The target is the UPF0311 protein EHM87_19750 from Pseudomonadota.

Target sequence: MNAASPSAAVPTGAEPSSDATAVPAPVTLEPPGLAHLCDLVVTVSPALEAGQGPFGLRRVIPITGGVVRGPAMRGRVLPAGADFQVLTGGITSAHLDARYLIELDDGACIFVHNTALRHASAEVSGALMRGDPVPPEAVYFRCQPRFETGDPRWSWLGERQFIGRGERLPGAVRLTFWQVL

Starting minibinder sequence: MSRAEREHNRRQAEYYLESFRQFVREDYPVEVLEHFVENFRHQAEDVGGSRAMERALAELERLLEEYRRRQ

In silico complex, binder last:
Amino acid sequence: MNAASPSAAVPTGAEPSSDATAVPAPVTLEPPGLAHLCDLVVTVSPALEAGQGPFGLRRVIPITGGVVRGPAMRGRVLPAGADFQVLTGGITSAHLDARYLIELDDGACIFVHNTALRHASAEVSGALMRGDPVPPEAVYFRCQPRFETGDPRWSWLGERQFIGRGERLPGAVRLTFWQVL
Amino acid sequence: MSRAEREHNRRQAEYYLESFRQFVREDYPVEVLEHFVENFRHQAEDVGGSRAMERALAELERLLEEYRRRQ
């Protein structure tokens, strides 16, 4: 391959490229749009720790309630569920796996399975673990929620992908979810 | 209790007070604020003997009562 580069004769450019069997070149697709789905505040109890296991430092953070607001989705977080966390890289990467129910104002119940990565420097991660305030821009906190419901008004949630971002507050997590268009 | 622990408790107390005031400004349901104060009460009890946290808890409870009366 590179053996021809220093003294490389220019390959003949006469070779046709109109062959019907040619594989098209890769192209860059347009980035998907995002539509605001909702904002949440999820209230939590202090972490319960199981310690260092084979997959990292295991924590479980009970969910005690919360609120959902948004253009289409309004309701409350039910006090049933938890965030199942594993910390890796010491404490700098948190792998979050939250599972809970929301009850919307129209009576629909939606199961939320929200997985996320939260990553920050060792200094900022230490502050997070102590419960100290940190600038939101110092923390990478992104999530990909999935939804399950038996309510036909909301079954379309199973036909779309969603992303979000989070911010840790004292005793709570603030989240915003968007539909990937 | 060490100097570092007292400083941490003071910062936690201030952080909870600021966050509560923000929730009030955002007009959150009183039930969310009740859970917020209950979580802090739990922390203050677990620490035990922190004047900063005890004062913040008393202030949070006063602010919550004010918020309830406005409803």
């Amino acid at each position: 391959m590179n053996a021809a580069s220093p003294s490389a004769a220019v390959p003949t450019g006469a070779e046709p490229s109109s062959d019907a069997t040619a594989v098209p070149a890769p192209v860059t697709l347009e980035p998907p749009g995002l539509a605001h789905l909702c904002d949440l505040v999820v209230t939590v109890s202090p972490a319960l720790e199981a310690g260092q296991g084979p997959f990292g430092l295991r924590r479980v953070i009970p969910i005690t309630g919360g609120v959902v607001r948004g253009p289409a989705m309004r309701g409350r977080v039910l006090p049933a569920g938890a965030d199942f966390q594993v910390l890796t890289g010491g404490i700098t990467s948190a792998h979050l796996d939250a599972r809970y129910l929301i009850e919307l104002d129209d009576g629909a119940c939606i199961f939320v399975h929200n997985t996320a990565l939260r990553h920050a420097s060792a200094e900022v991660s230490g502050a997070l673990m102590r419960g100290d305030p940190v600038p939101p821009e110092a923390v990478y906190f992104r999530c990909q929620p999935r939804f399950e419901t038996g309510d036909p008004r909301w079954s379309w949630l199973g036909e779309r992908q969603f992303i979000g971002r989070g911010e840790r507050l004292p005793g709570a997590v603030r989240l915003t979810f968007w539909q990937v268009l | 209790m060490s100097r570092a622990e007292r400083e941490h408790n003071r910062r936690q107390a201030e952080y909870y007070l600021e966050s509560f005031r923000q929730f009030v400004r955002e007009d959150y349901p009183v039930e969310v604020l009740e859970h917020f104060v209950e979580n802090f009460r739990h922390q203050a009890e677990d620490v035990g003997g922190s004047r900063a946290m005890e004062r913040a808890l008393a202030e949070l409870e006063r602010l919550l009562e004010e918020y309830r009366r406005r409803q």

All structures and outcomes here are computed predictions, not experimental measurements.

## Trial 1: H8Q and H35R

In the binder's first helix, H8 rests against target R130 and hydrogen-bonds to its backbone and to target D132. In the second helix, H35 touches target T43. What happens when H8Q and H35R are made together?

Result: Predicted binding is weaker than for the starting design, and the variant cannot be placed reliably on the target. A long, charged arginine may suit the surface at T43 poorly, but the two mutations cannot be judged separately.

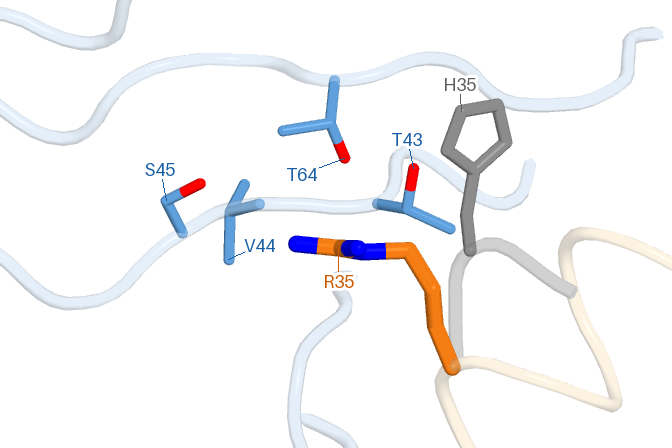
Binder H35R near target T43, V44, S45 and T64, with the old side chain gray, the new one orange and target residues blue. Here and below, any dashes link polar atoms that lie close in one sampled model; the text counts only contacts that most of the models share.

## Trial 2: V32E

Binder V32, in the second helix, sits against target G66 and V67. How does V32E fare there?

Result: Predicted affinity decreases sharply, and no dependable binding arrangement emerges. The likely cost is pressing a charged carboxylate, which prefers water, against a nonpolar patch.

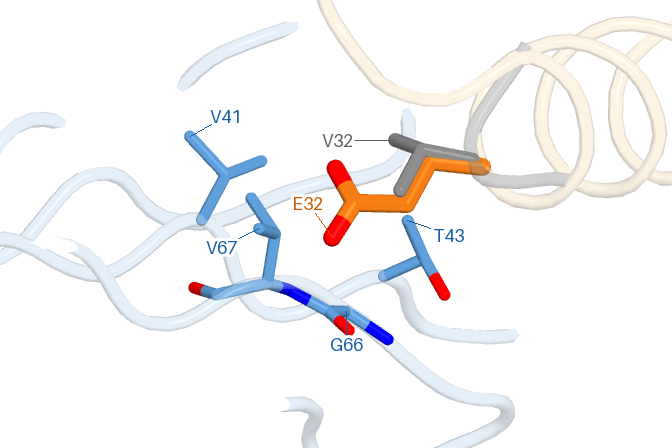
Binder V32E, overlaid on the earlier design's pose, near target V41, T43, G66 and V67.

## Trial 3: R11D and E26N

The binder's first helix makes salt bridges from R11 to target D132 and from E26 to target R174, while the backbone of E26 hydrogen-bonds to target R69. What do R11D and E26N do?

Result: The pair is strongly disfavored by the calculation, leaving the binder's position uncertain. Aspartate would face a like charge at D132, and neutral asparagine cannot form a salt bridge with R174, so either or both could be responsible.

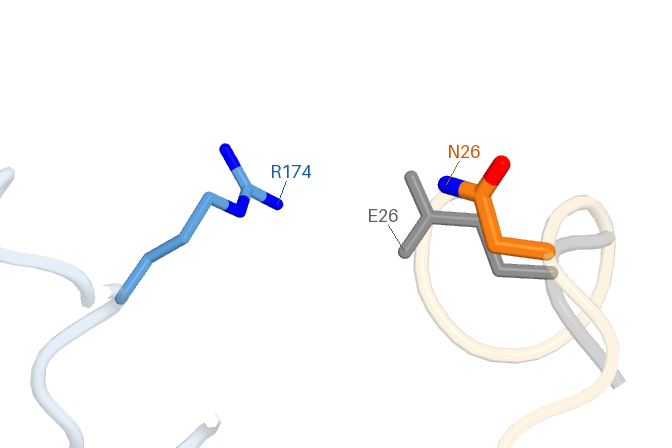
Binder E26N beside target R174.

## Trial 4: H8Q and Q12W

Binder H8 contacts target R130 and D132, and one helical turn along, Q12 lies against target G131. What comes of combining H8Q with Q12W?

Result: Predicted binding is much weaker, with no trustworthy model of the new contacts. Tryptophan may be too bulky so close to the target's backbone, although its effect is not isolated.

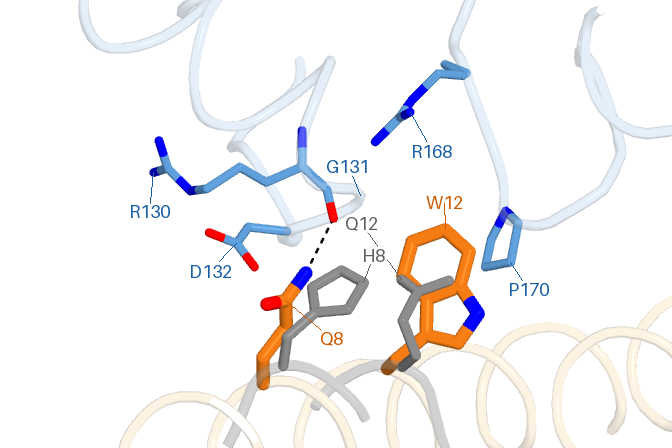
Binder Q12W and H8Q near target R130, G131, D132, R168 and P170.

## Trial 5: V32T

Threonine has nearly the shape of valine, with a hydroxyl replacing one methyl group. How does V32T affect the binder where it meets target G66 and V67?

Result: Predicted affinity decreases, though less than with glutamate, and the complex is again poorly defined. Together, the two mutations suggest that this position needs nonpolar character as well as a suitable size.

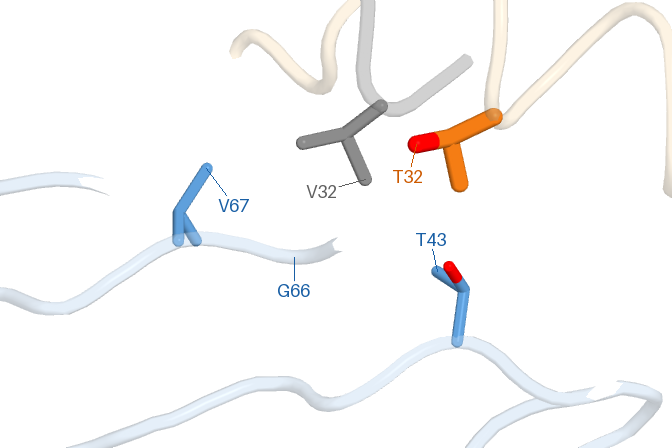
Binder V32T beside target T43, G66 and V67.

## Trial 6: D27Y

D27, in the loop between the binder's helices, hydrogen-bonds through its backbone to target R69. What is the effect of D27Y?

Result: Predicted binding is about the same, so the starting design remains the best design so far. Tyrosine only grazes R69. Elsewhere, binder Q12 trades packing against target G131 for a hydrogen bond to its backbone, and binder H8 loses its bond to target R130. The side chain at position 27 probably contributes little.

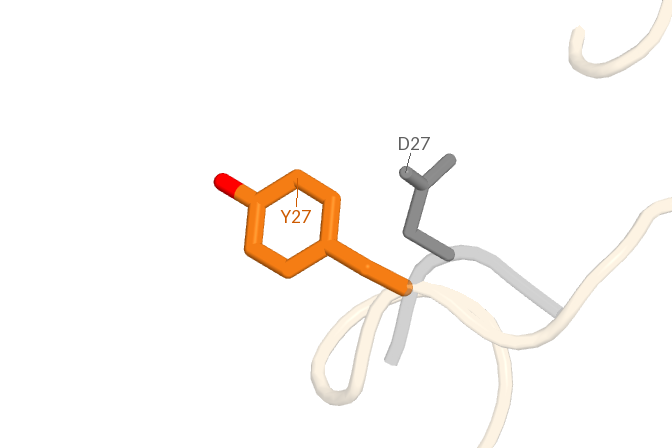
Binder D27Y, with no target residue close enough to be drawn.

## Trial 7: Y28I

The next residue in the binder's loop, Y28, lies across target V41 and V67. What follows when Y28I replaces its aromatic ring with a branched hydrocarbon?

Result: Predicted binding is stronger, and Y28I is carried forward. Isoleucine keeps the contact with V41 but not V67. Binder Q12 gains a hydrogen bond to the backbone of target G131, while binder H8 loses its bond to target R130. A compact, wholly nonpolar side chain may fit this valine surface better than a ring with a polar group.

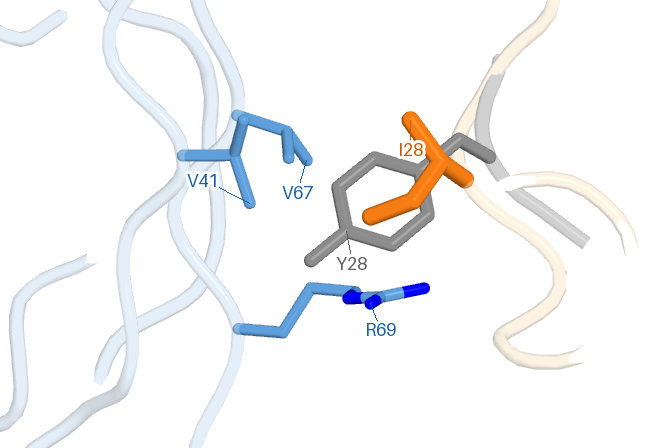
Binder Y28I near target V41, V67 and R69.

## Trial 8: P29A

Binder P29, also in the loop, leans on target V67. How does the design respond to P29A?

Result: Predicted affinity decreases greatly relative to the best design so far, and the binder finds no convincing placement. Proline both offers nonpolar surface and restricts the backbone, so alanine may reduce the packing and loosen the loop at once.

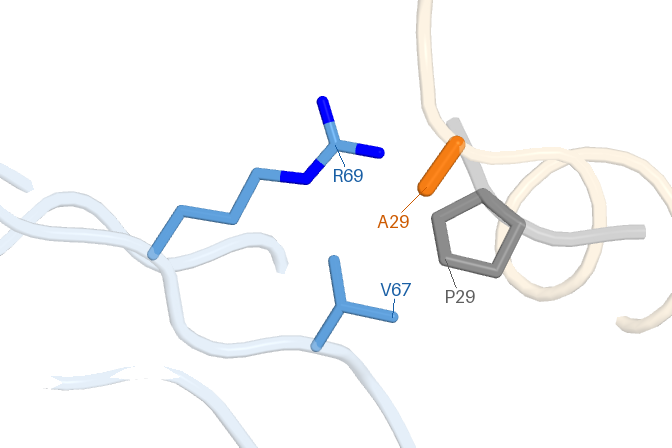
Binder P29A near target V67 and R69.

## Trial 9: E26S

Binder E26 pairs with target R174 through its side chain and with target R69 through its backbone. What does E26S do on its own?

Result: The calculation strongly disfavors it and yields no reliable contacts. Serine is short and uncharged, which points to the missing salt bridge as the likely cause.

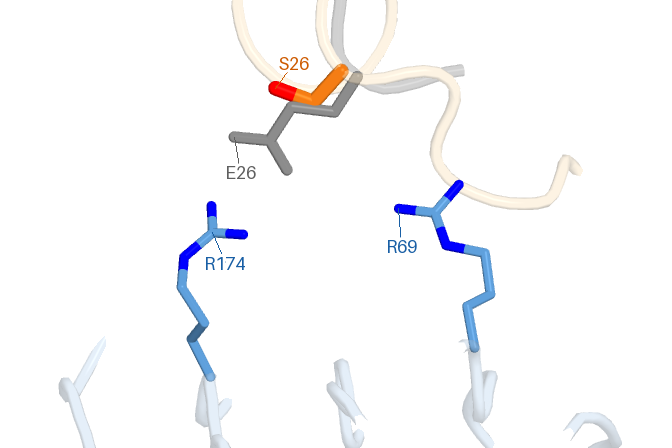
Binder E26S, overlaid on the earlier design's pose, near target R69 and R174.

## Trial 10: H8D and H35N

In the best design so far, H8 touches target R130 and hydrogen-bonds to target D132, while H35 rests on target T43. What happens with H8D and H35N?

Result: Predicted affinity increases, and both mutations are kept. N35 still touches T43 and adds a hydrogen bond to the backbone of target T64. D8 makes only marginal contact with R130, and binder Q12 loses its bond to target G131. Asparagine's short amide may be well placed for the target strand's backbone, but neither mutation can take the credit alone.

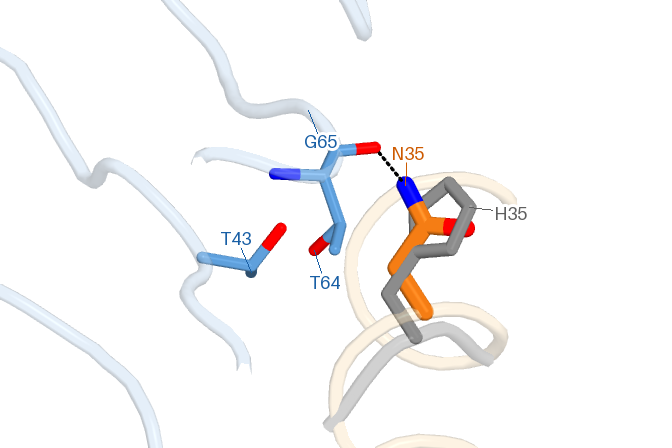
Binder H35N beside target T43, T64 and G65.

## Trial 11: Q22D and E26Q

Binder Q22 just brushes target R174, the salt-bridge partner of binder E26. What if Q22D and E26Q shift the negative charge one turn back along the helix?

Result: Predicted binding is far weaker, even though binder I28 gains contact with target V67. Q26 keeps the backbone bond to target R69 but forms no salt bridge, and D22 has no consistent partner on the target. Since glutamine is about the size of glutamate, this suggests that the charge is needed at position 26 itself, though Q22D may share the blame.

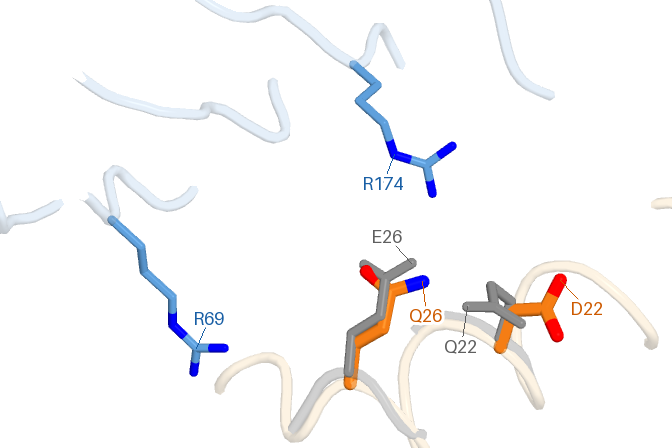
Binder E26Q and Q22D near target R69 and R174.

## Trial 12: R11S and I28H

Binder R11 lies against target D132 and forms a salt bridge with it, close to the like charge of target R130. Binder I28 touches target V41. How do R11S and I28H fare together?

Result: There is a large decrease in predicted affinity, and the bound arrangement is unresolved. Serine gives up the charge pairing and histidine brings a polar ring to a nonpolar site, so both are plausible causes.

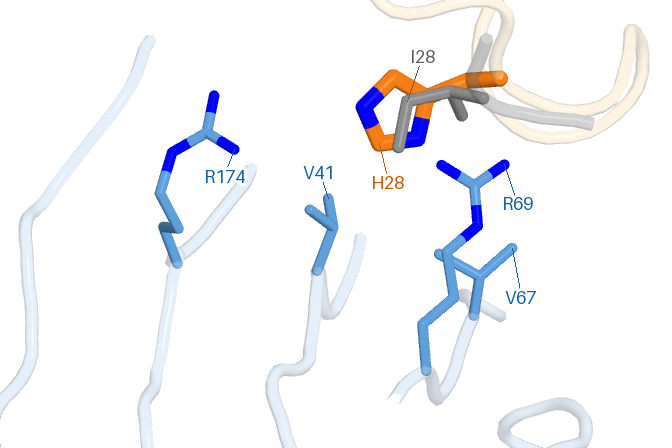
Binder I28H near target V41, V67, R69 and R174.

## Trial 13: D8Q

Binder D8 hardly reaches target R130. What does the longer, neutral side chain of D8Q do?

Result: Predicted affinity is essentially unchanged, and D8 stays. Glutamine hydrogen-bonds to the backbone of R130, but such a bond may be worth little if water can serve equally well.

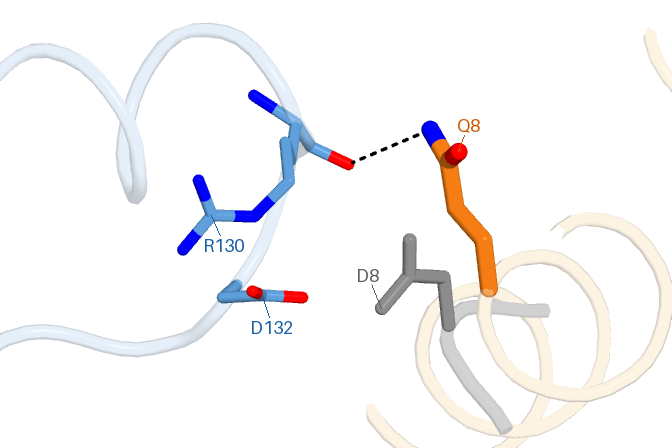
Binder D8Q near target R130 and D132.

## Trial 14: Y15L and E26A

In the binder's first helix, Y15 spreads over target G131, D132, P133 and P170, while E26 engages target R69 and R174. What is the effect of Y15L with E26A?

Result: The combination is heavily disfavored by the calculation, and its contacts cannot be read with confidence. Leucine probably covers less surface than tyrosine, but removing the charge at position 26 could explain the outcome by itself.

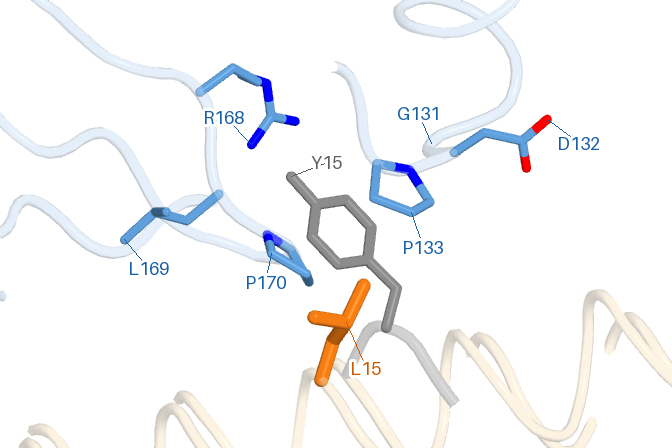
Binder Y15L near target G131, D132, P133 and P170.

## Trial 15: F23S

Binder F23, in the first helix, nestles among target V41, L169 and A172. What happens with F23S?

Result: Predicted binding becomes much weaker, with no clear docking position. A small, polar serine would leave this hydrophobic patch largely uncovered, which likely accounts for the loss.

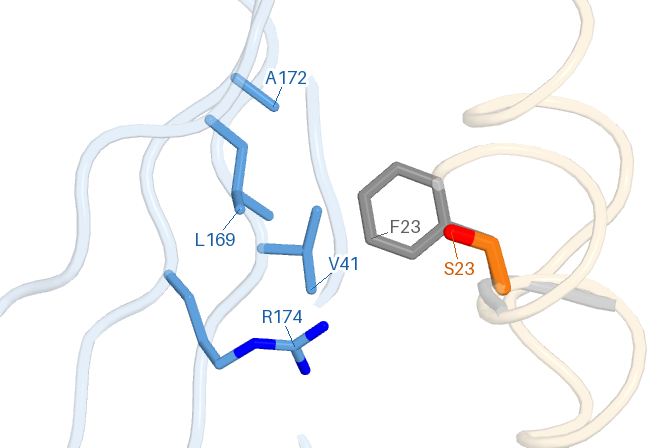
Binder F23S, overlaid on the earlier design's pose, near target V41, L169, A172 and R174.

## Trial 16: S19T

Binder S19 sits between Y15 and F23 on the same helical face and touches target P170. What does the added methyl group of S19T do?

Result: The mutation is favored by the calculation and joins the best design so far. Threonine contacts target L169 as well as P170, probably filling a small nonpolar gap while retaining the hydroxyl.

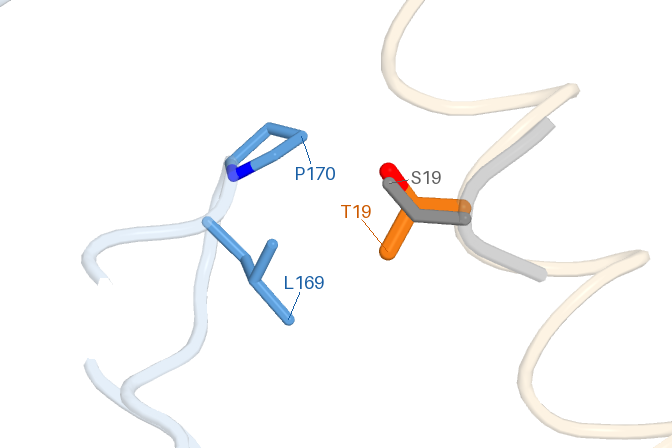
Binder S19T beside target L169 and P170.

## Trial 17: N39S

In the binder's second helix, N39 hydrogen-bonds to target T64 and the backbone of target V44, and lies against target S45 and T64. How does N39S fare?

Result: Predicted affinity increases, so N39S is carried forward. Serine keeps only the bond to V44. Binder N35 now rests against target T64 and binder H42 against target P46, while binder V32 and F36 lose contact with target V67 and G171, respectively. The smaller side chain may let the helix settle more comfortably, since its own contacts do not explain the gain.

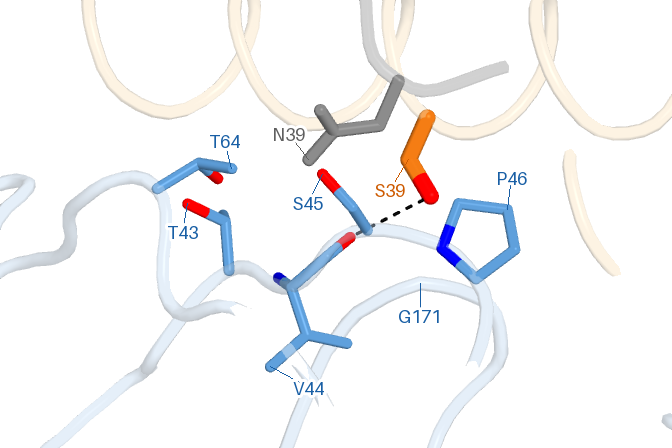
Binder N39S near target V44, S45, P46 and T64.

## Trial 18: D8Q

In the best design so far, D8 has no stable contact with the target. What does D8Q do in this setting?

Result: Predicted binding is again about the same, and D8 is retained. Glutamine touches target R130 and hydrogen-bonds to its backbone, and binder V32 regains target V67. These added contacts bring no clear benefit, suggesting that position 8 matters little.

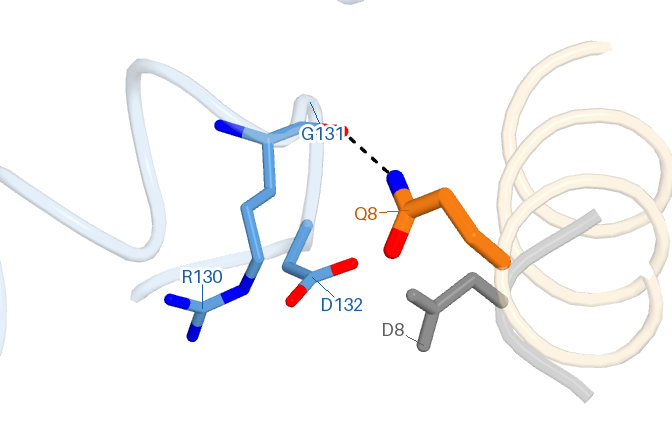
Binder D8Q near target R130, G131 and D132.

## Which design is best overall?

The design from trial 17 carries H8D, S19T, Y28I, H35N and N39S, and its predicted binding is far stronger than that of the starting design, with a confidently modelled interface.

Final sequence: MSRAEREDNRRQAEYYLETFRQFVREDIPVEVLENFVESFRHQAEDVGGSRAMERALAELERLLEEYRRRQ

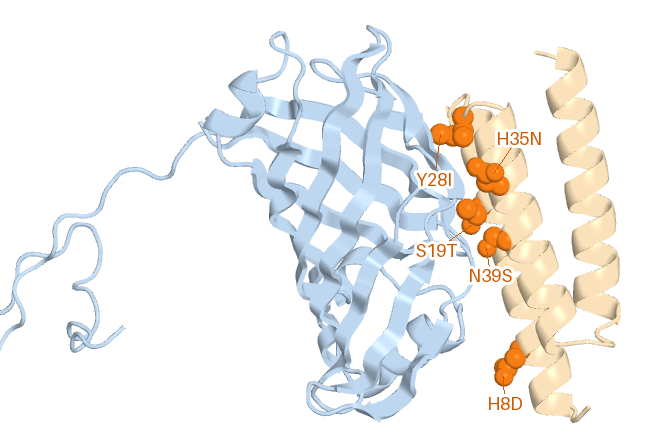
The whole final complex, with the target pale blue, the binder pale orange and the side chains that differ from the start as orange spheres.

## What does this target want from a binder?

The predictions favor a nonpolar center with closely fitted side chains. Binder F23 covers target V41, L169 and A172, with I28 also on V41, P29 on target V67 and V32 on target G66. Threonine at binder position 19 extends this surface over target L169 and P170. Binder Y15 and Y16 also meet P170, although neither is tested alone.

Around that center, the clearest preference is for glutamate at binder position 26, opposite target R174: every variant lacking it has much weaker predicted binding. Binder R11 opposite target D132 also seems worth keeping, though that evidence comes only from paired mutations. In the second helix, the calculation favors short polar side chains that reach the target's backbone, namely serine at 39 for target V44 and probably asparagine at 35 for target T64. Binder positions 8 and 27 appear tolerant.

The predictions argue against removing the charge at binder position 26, putting polar residues at 23 or 32, and exchanging the loop proline for alanine. Tryptophan at 12, histidine at 28 and arginine at 35 are also suspect, though each appears only within a disfavored pair.